Researcher: The target is a DUF2508 domain-containing protein from Paenibacillus, and the binder is a 66-residue minibinder.

Target sequence: MFFWKNAGRAVEKRTQMQKELEEEQIYLEIEKAKAEWERAVRQFEEAQGEDEIDYAIYVLEAAERKYQIHLKRAKRAGMKKSAVMDRGMSV

Starting design: MKIIERIATFIEADVLFLKNDMDKEEAIEFLEIYKEYLKTYFKKYGSPDELEEFEKIIDEAFKKLQ

Co-folded model of the target and the binder:
């Protein structure tokens, strides 16, 4: 049976764990998005002619947008830039 | 639409995006990569006029990020 103090502590632990899981997911998504951008850059380097360069630009735009989305998530979560950069640069 | 116009649109939108939402140093890194590869593209597949126009577009983009 829940008591006043025990119920409050249990809620606080679950909330803290949810925050840590969200931050870890954000770090992973930033790393993934940077890798996708790097892959898109290699396709861009290999593009021959107008059709291929046009496609490569769409791919770069999508990769940049995904990266931005997760950087915004990190800002909203209060994550420090240095911690984000360390994990996002792990290629 | 001509590819140079596609590229101008991409760069212009990208600058607004990067300026508002990304660290300036990182945004410059992205534009440096695009400058290098698109110059190489236009030297290889484009005309001298297209290369010159691209160089103006990318230079203006860097100015807007400053």
């Amino acid at each position: 049976m829940f008591f006043w103090k025990n119920a409050g502590r249990a809620v606080e632990k679950r909330t803290q764990m949810q925050k840590e899981l969200e931050e870890e997911q954000i770090y992973l998504e930033i790393e993934k998005a940077k890798a996708e951008w790097e892959r898109a850059v290699r396709q861009f380097e290999e593009a021959q002619g107008e059709d291929e360069i046009d496609y490569a630009i769409y791919v770069l735009e999508a990769a940049e947008r995904k990266y931005q989305i997760h950087l915004k998530r990190a800002k909203r979560a209060g994550m420090k830039k240095s911690a984000v950069m360390d994990r996002g640069m792990s290629v | 639409m001509k590819i140079i116009e596609r590229i101008a649109t991409f760069i212009e939108a990208d600058v607004l995006f990067l300026k508002n939402d990304m660290d300036k140093e990182e945004a410059i890194e992205f534009l440096e990569i695009y400058k290098e590869y698109l110059k190489t593209y236009f030297k290889k597949y484009g005309s001298p006029d297209e290369l010159e126009e691209f160089e103006k577009i990318i230079d203006e983009a860097f100015k807007k990020l400053q």

How does the binder sit?

Modeller: All the structures and binding effects here are computed predictions, not measurements. The binder lays its first two helices against a largely helical surface. On helix 1, Ile7 and Phe10 meet the target's Ile57, while Arg6 pairs with the target's Asp54 and Glu61. Helix 2 runs Phe30, Ile33, Tyr34, Tyr37, Leu38 and Tyr41 along a hydrophobic strip that includes the target's Trp37, Val41, Phe44 and Ile53. Around the connecting loop, the binder's Asp21 and Asp23 pair with target lysines. Each variant is compared with its parent, the best design up to that point.

Researcher: Is Thr9→Ser with Met22→Leu bad news for binding?

Modeller: Yes, predicted binding suffers, and the parent stays. Thr9 has no steady contact, while Met22, in the loop, rests on the target's Tyr67 and Leu71. Branched leucine may fit there less well than flexible methionine, but the variant has no reliable pose, and either edit could be responsible.

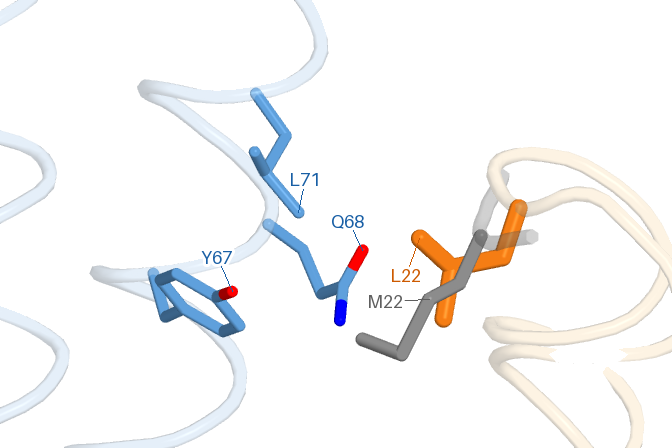
Met22→Leu near the target's Tyr67, Gln68 and Leu71, with the old side chain gray, the new one orange and target residues blue. In every panel, a dashed line is a polar contact in that particular model; a bond that most other predictions lack is treated as absent in the text.

Researcher: What's Tyr45→Ser likely to do to binding?

Modeller: Likely diminish it greatly, so it is dropped. Tyr45, on helix 2, leans on Gln48 in a target loop. With serine, the binder's placement becomes uncertain. Such a short side chain probably cannot reach that loop.

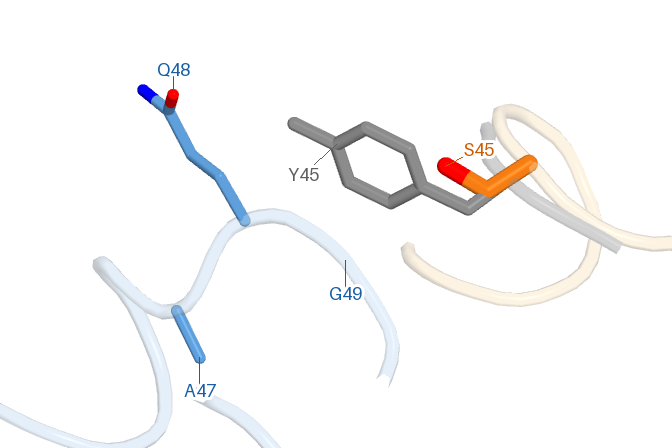
Tyr45→Ser, laid onto the parent's pose, by the target's Ala47, Gln48 and Gly49.

Researcher: Tell me whether Phe10→Leu with Phe17→Met affects binding.

Modeller: It seems to: predicted binding weakens sharply, and neither edit is kept. On helix 1, Phe10 covers the target's Ile57 and Glu61, and Phe17 lies against its Arg65 and Gln68. No dependable pose emerges without the rings. Their broad faces may matter, though the two losses can't be separated.

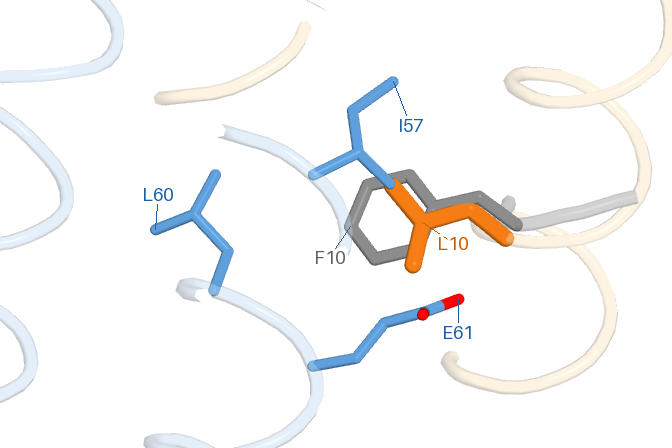
Phe10→Leu, laid onto the parent's pose, near the target's Ile57, Leu60 and Glu61.

Researcher: Does binding survive Ile3→Leu with Phe10→Leu intact?

Modeller: No, it is predicted to be much weaker, so the parent stands. Ile3 sits against the target's Glu50, Ile53 and Asp54, and the variant finds no convincing placement. Phe10→Leu is common to this setback and the previous one, which casts suspicion on it without isolating it.

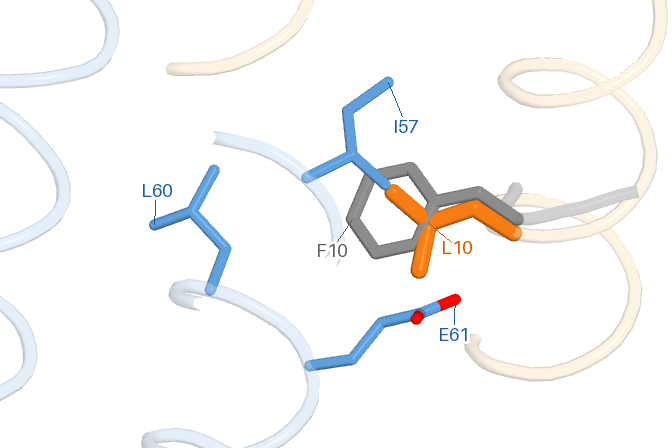
Phe10→Leu in this variant, laid onto the parent's pose, beside the target's Ile57, Leu60 and Glu61.

Researcher: Pick the word for the Tyr34→Lys variant's binding: stronger or weaker?

Modeller: Neither; it is predicted to be about equal, and isn't adopted. Tyr34 hydrogen-bonds to the target's Trp37 and Glu64 and lies against Leu60 and Glu64. Lysine trades all that for a salt bridge to Glu64. The pose shifts too, moving the binder's Phe10 off the target's Ile57 and onto Glu64. The charge pairing may roughly repay the loss of the ring.

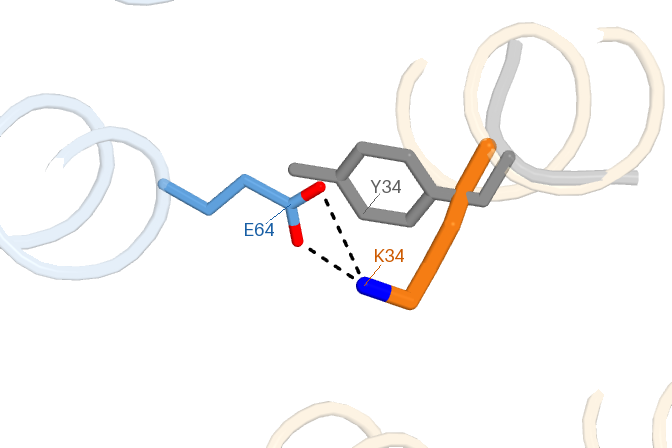
Tyr34→Lys and the target's Glu64, with the old binder laid onto the new pose.

Researcher: Is Ile3→Lys bad news for binding?

Modeller: Yes, modelled binding drops, and Ile3 stays. Lysine hydrogen-bonds to the backbone of the target's Glu50 and still touches Asp54, but it leaves Ile53 and forms no salt bridge. Elsewhere, the binder's Leu38 also loses the target's Ile53, and Phe10 loses Ile57. Despite the nearby acids, hydrophobic contact seems more useful here than positive charge.

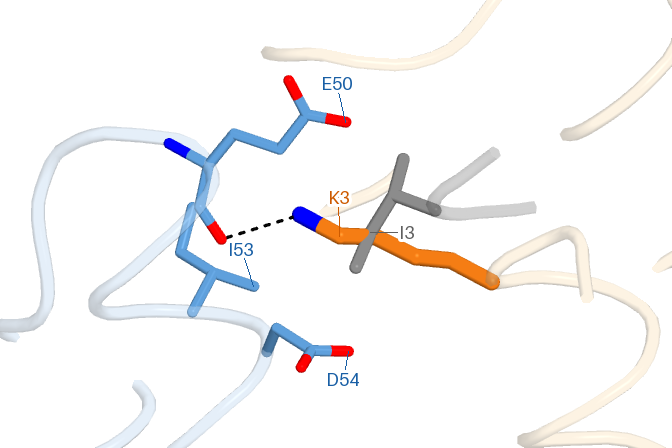
Ile3→Lys among the target's Glu50, Ile53 and Asp54.

Researcher: What are Arg6→Met and Tyr41→Lys likely to do together?

Modeller: Likely diminish binding severely, so both are discarded. Methionine cannot make Arg6's salt bridges to the target's Asp54 and Glu61. Lysine lacks the ring that Tyr41 sets against the target's Gly49 and Ile53, and the hydroxyl that can reach its Glu50 backbone. Either loss might explain why no clear pose remains.

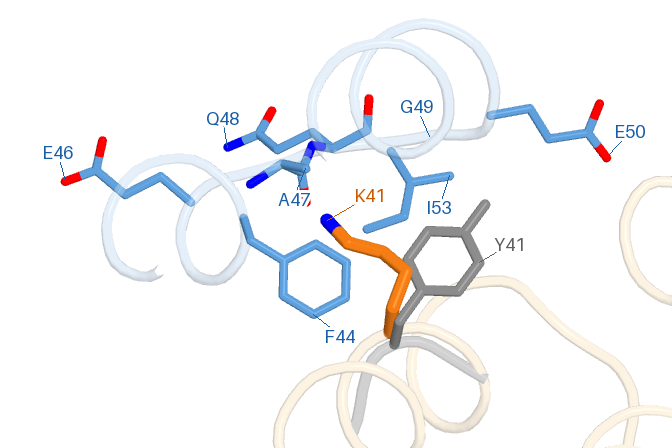
Tyr41→Lys, laid onto the parent's pose, near the target's Phe44, Gly49, Glu50 and Ile53.

Researcher: Tell me whether Asp23→Asn with Ile33→Glu affects binding.

Modeller: It seems to: computed binding falls steeply, with no trustworthy pose, and the parent is unchanged. Asparagine removes the charge that pairs Asp23 with the target's Lys81. Glutamate puts a charge where Ile33 meets the target's Trp37 and Val41. Burying an acid there is plausibly costly, but both edits are suspects.

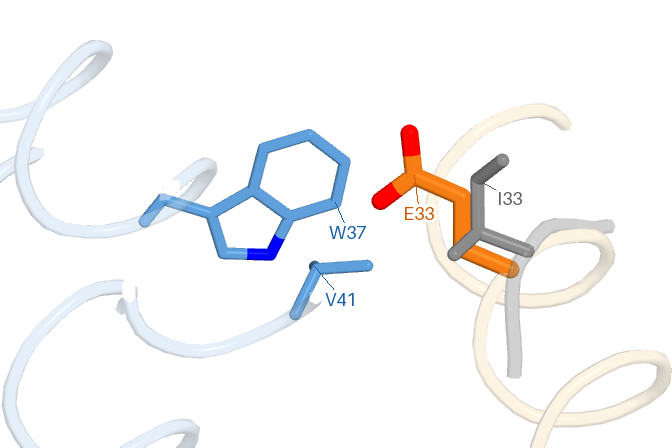
Ile33→Glu, laid onto the parent's pose, facing the target's Trp37 and Val41.

Researcher: Does binding survive Glu26→Lys with Phe30→Gln intact?

Modeller: No, the prediction is far weaker, and neither carries forward. On helix 2, Glu26 hydrogen-bonds to the target's Tyr67, and Phe30 nestles among its Trp37, Glu64 and Tyr67. The variant has no settled position. A polar amide is probably a poor substitute among aromatic rings, and the charge reversal may also hurt on a lysine-rich stretch of the target.

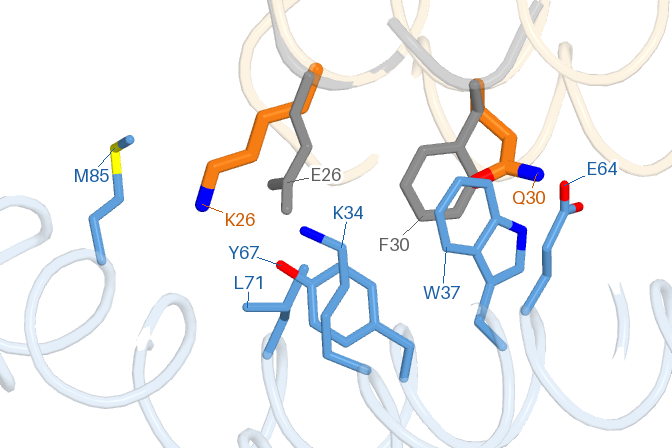
Phe30→Gln and Glu26→Lys, laid onto the parent's pose, near the target's Trp37, Glu64, Tyr67 and Leu71.

Researcher: With Ile7→Val and Tyr37→Leu, is binding stronger or weaker?

Modeller: Stronger, by prediction, and this becomes the parent. Val7 only grazes the target's Ile57, while Leu37 keeps tyrosine's contacts with the target's Val41, Phe44 and Glu45. The binder's Tyr41 gains the target's Phe44 but gives up Gly49 and the hydrogen bond to Glu50. Smaller side chains may let the helices settle differently, though the contacts don't clearly explain the gain or assign it to either edit.

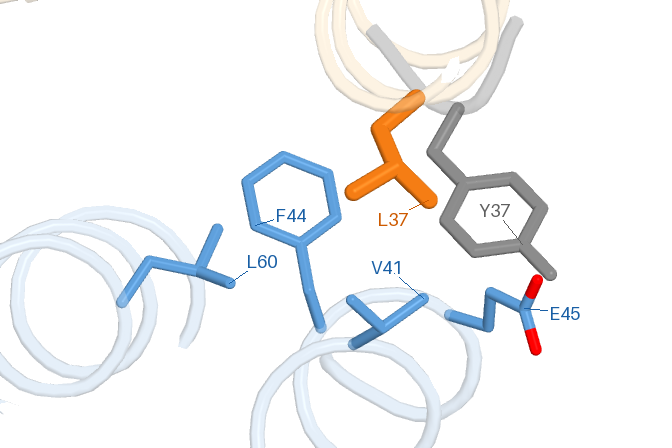
Tyr37→Leu by the target's Val41, Phe44, Glu45 and Leu60.

Researcher: Is Phe10→Asn with Asp21→Gln bad news for binding?

Modeller: Yes, predicted binding suffers badly, and both are set aside. Small, polar asparagine is unlikely to cover the target's Ile57 as Phe10 does, and neutral glutamine cannot keep Asp21's salt bridge to the target's Lys72. With two changes and an uncertain pose, the cost can't be divided.

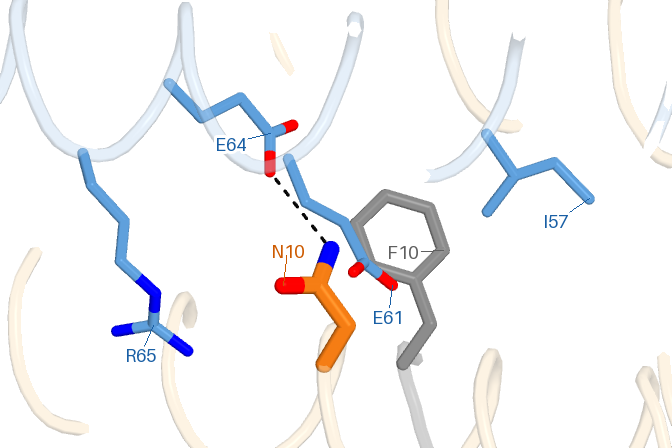
Phe10→Asn near the target's Ile57, Glu61, Glu64 and Arg65.

Researcher: What's Lys2→Arg with Tyr45→Arg likely to do to binding?

Modeller: Likely enhance it, and both edits enter the parent. Position 2 has no steady target contact before or after. Tyr45 by now only brushes the target's Gln48 and Gly49, whereas Arg45 hydrogen-bonds to the backbone of Ala47 and Gln48. A long hydrogen-bond donor suits exposed loop carbonyls, which fits the idea that serine is too short. The binder's Arg6 also gains a hydrogen bond to the target's Tyr58. Arg45 looks the likelier contributor, but it isn't isolated.

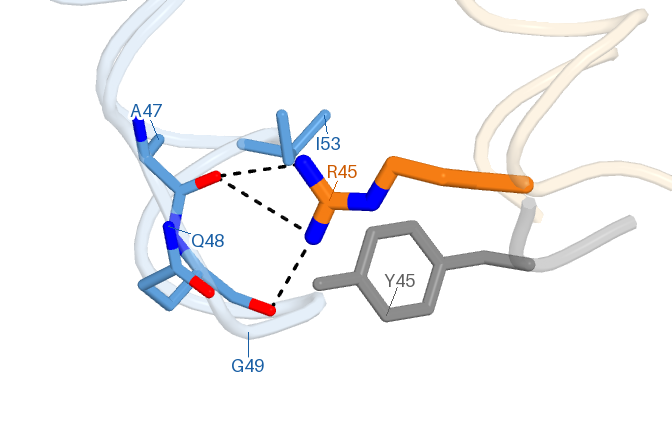
Tyr45→Arg beside the target's Ala47, Gln48 and Gly49.

Researcher: Tell me whether Phe30→Ile with Ile33→Pro affects binding.

Modeller: It seems to: modelled binding weakens drastically, so the parent holds. Phe30 now touches the target's Trp37, Glu64, Tyr67, Gln68 and Leu71, a site isoleucine may underfill. Proline replaces Ile33, which rests on the target's Trp37, and probably disturbs helix 2 because it lacks a backbone hydrogen-bond donor. Either could account for the lack of a credible pose.

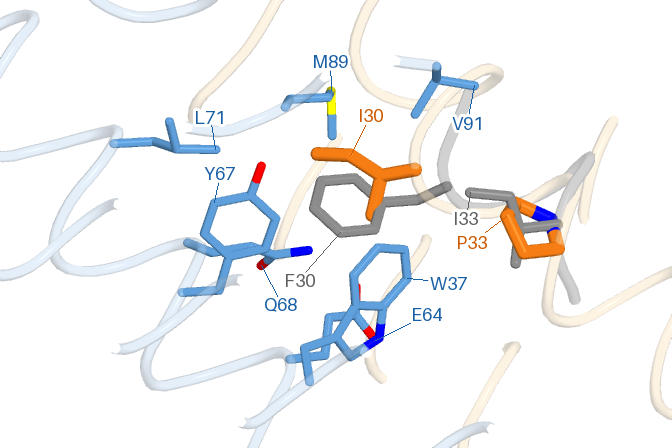
Phe30→Ile and Ile33→Pro, laid onto the parent's pose, near the target's Trp37, Tyr67 and Leu71.

Researcher: Does binding survive Asp21→Asn intact?

Modeller: No, it is predicted to weaken, and Asp21 is retained. Asparagine still touches the target's Lys72, but the salt bridge becomes a neutral hydrogen bond. The binder's Arg6 also loses its hydrogen bond to the target's Tyr58. Since this lone edit nearly preserves shape, the negative charge is probably what counts.

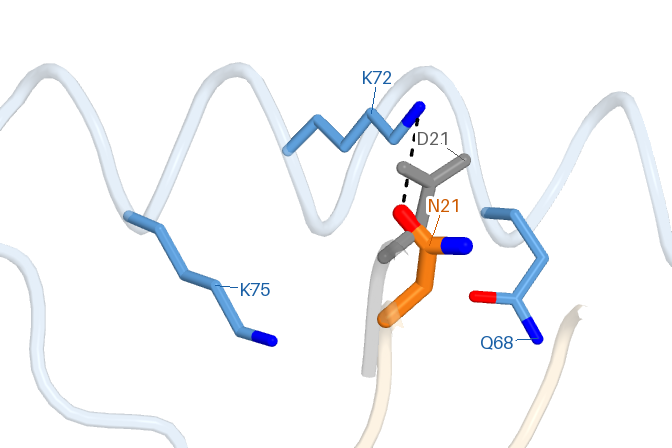
Asp21→Asn by the target's Gln68, Lys72 and Lys75.

Researcher: For Ile33→Phe, which word fits: stronger or weaker?

Modeller: Stronger, in the prediction, and it becomes the parent. Ile33 at this stage touches only the target's Trp37, while phenylalanine spans Trp37, Val41 and Val91. The wider hydrophobic contact apparently outweighs two losses: the binder's Arg6 no longer pairs with the target's Asp54, and Arg45 lets go of the Gln48 backbone. That is consistent with the poor showing of the variants carrying glutamate or proline here.

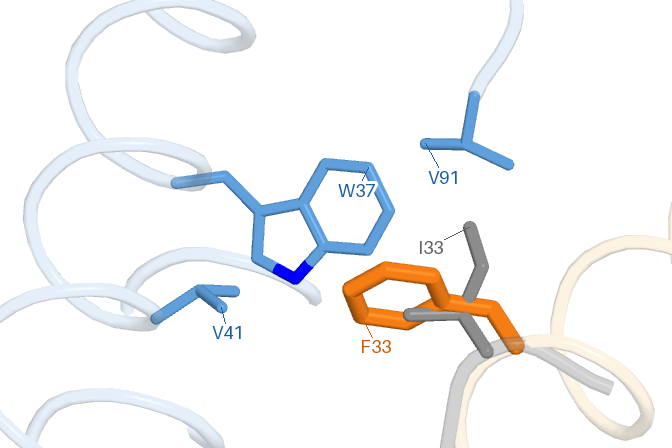
Ile33→Phe against the target's Trp37, Val41 and Val91.

Researcher: Is Thr40→Asp with Lys63→Ala bad news for binding?

Modeller: No, the forecast is neutral, and the parent stays. Neither position 40 on helix 2 nor position 63 on helix 3 holds a steady target contact in either form, which probably explains why the changes in charge matter so little.

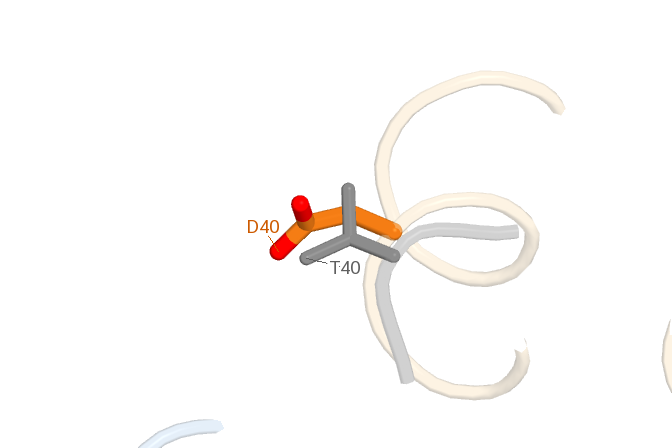
Thr40→Asp, with no target residue close enough to draw.

Researcher: What's Phe10→Tyr with Met22→Leu likely to do to binding?

Modeller: Likely diminish it greatly, so neither is kept. Tyr10 stays on the target's Glu61 and hydrogen-bonds to Glu64, but leaves Ile57; the hydroxyl may draw the ring off its hydrophobic partner. Met22 lies against the target's Gln68 and Leu71, which Leu22 only skims. The binder's Asp21 also loses a salt bridge to the target's Arg65. Both positions have featured in earlier setbacks, but never alone, so the blame remains open.

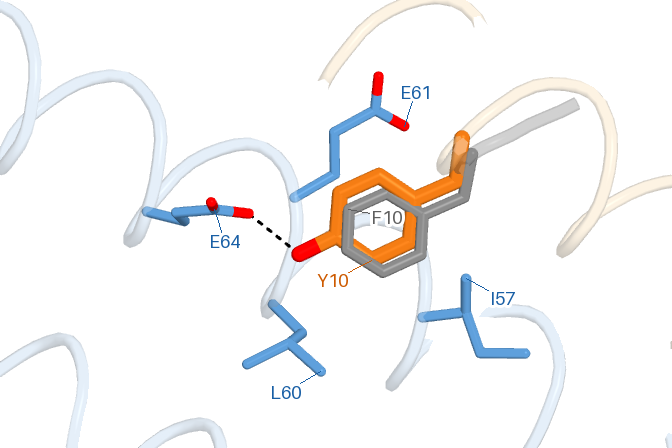
Phe10→Tyr near the target's Ile57, Leu60, Glu61 and Glu64.

Researcher: Which design comes out best overall?

Modeller: The one carrying Lys2→Arg, Ile7→Val, Ile33→Phe, Tyr37→Leu and Tyr45→Arg. It is predicted to bind far better than the start, with a confidently modelled interface.

Final design: MRIIERVATFIEADVLFLKNDMDKEEAIEFLEFYKELLKTYFKKRGSPDELEEFEKIIDEAFKKLQ

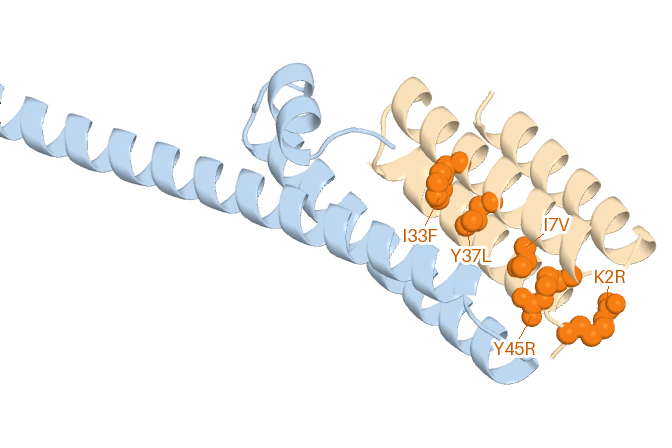
The whole final complex, with the target pale blue, the binder pale orange and side chains that differ from the start as orange spheres.

Researcher: What does this target want from a binder?

Modeller: The predictions favor a hydrophobic face on helix 2: Phe30 between the target's Trp37 and Tyr67, a large ring at 33 reaching its Val41 and Val91, and Leu37, Leu38 and Tyr41 around its Phe44. Position 34 accepts tyrosine or lysine opposite the target's Glu64. On helix 1, they favor Ile3 on the target's Ile53 and Phe10 on its Ile57, although Phe10 only ever changes alongside another residue.

Around that core, they favor matched polar groups: Arg6 by the target's Glu61, a long donor such as Arg45 for its Ala47 backbone, and acids at 21, 23, 25 and 26 facing its Arg65, Lys72, Lys75 and Lys81. Among those acids, Asp21 has the clearest support.

They argue against lysine at 3, neutralizing Asp21 and shortening position 45 to serine. On the weaker evidence of paired edits, they also discourage replacing Phe10 or Phe30, putting leucine at 22, and placing an acid or proline at 33.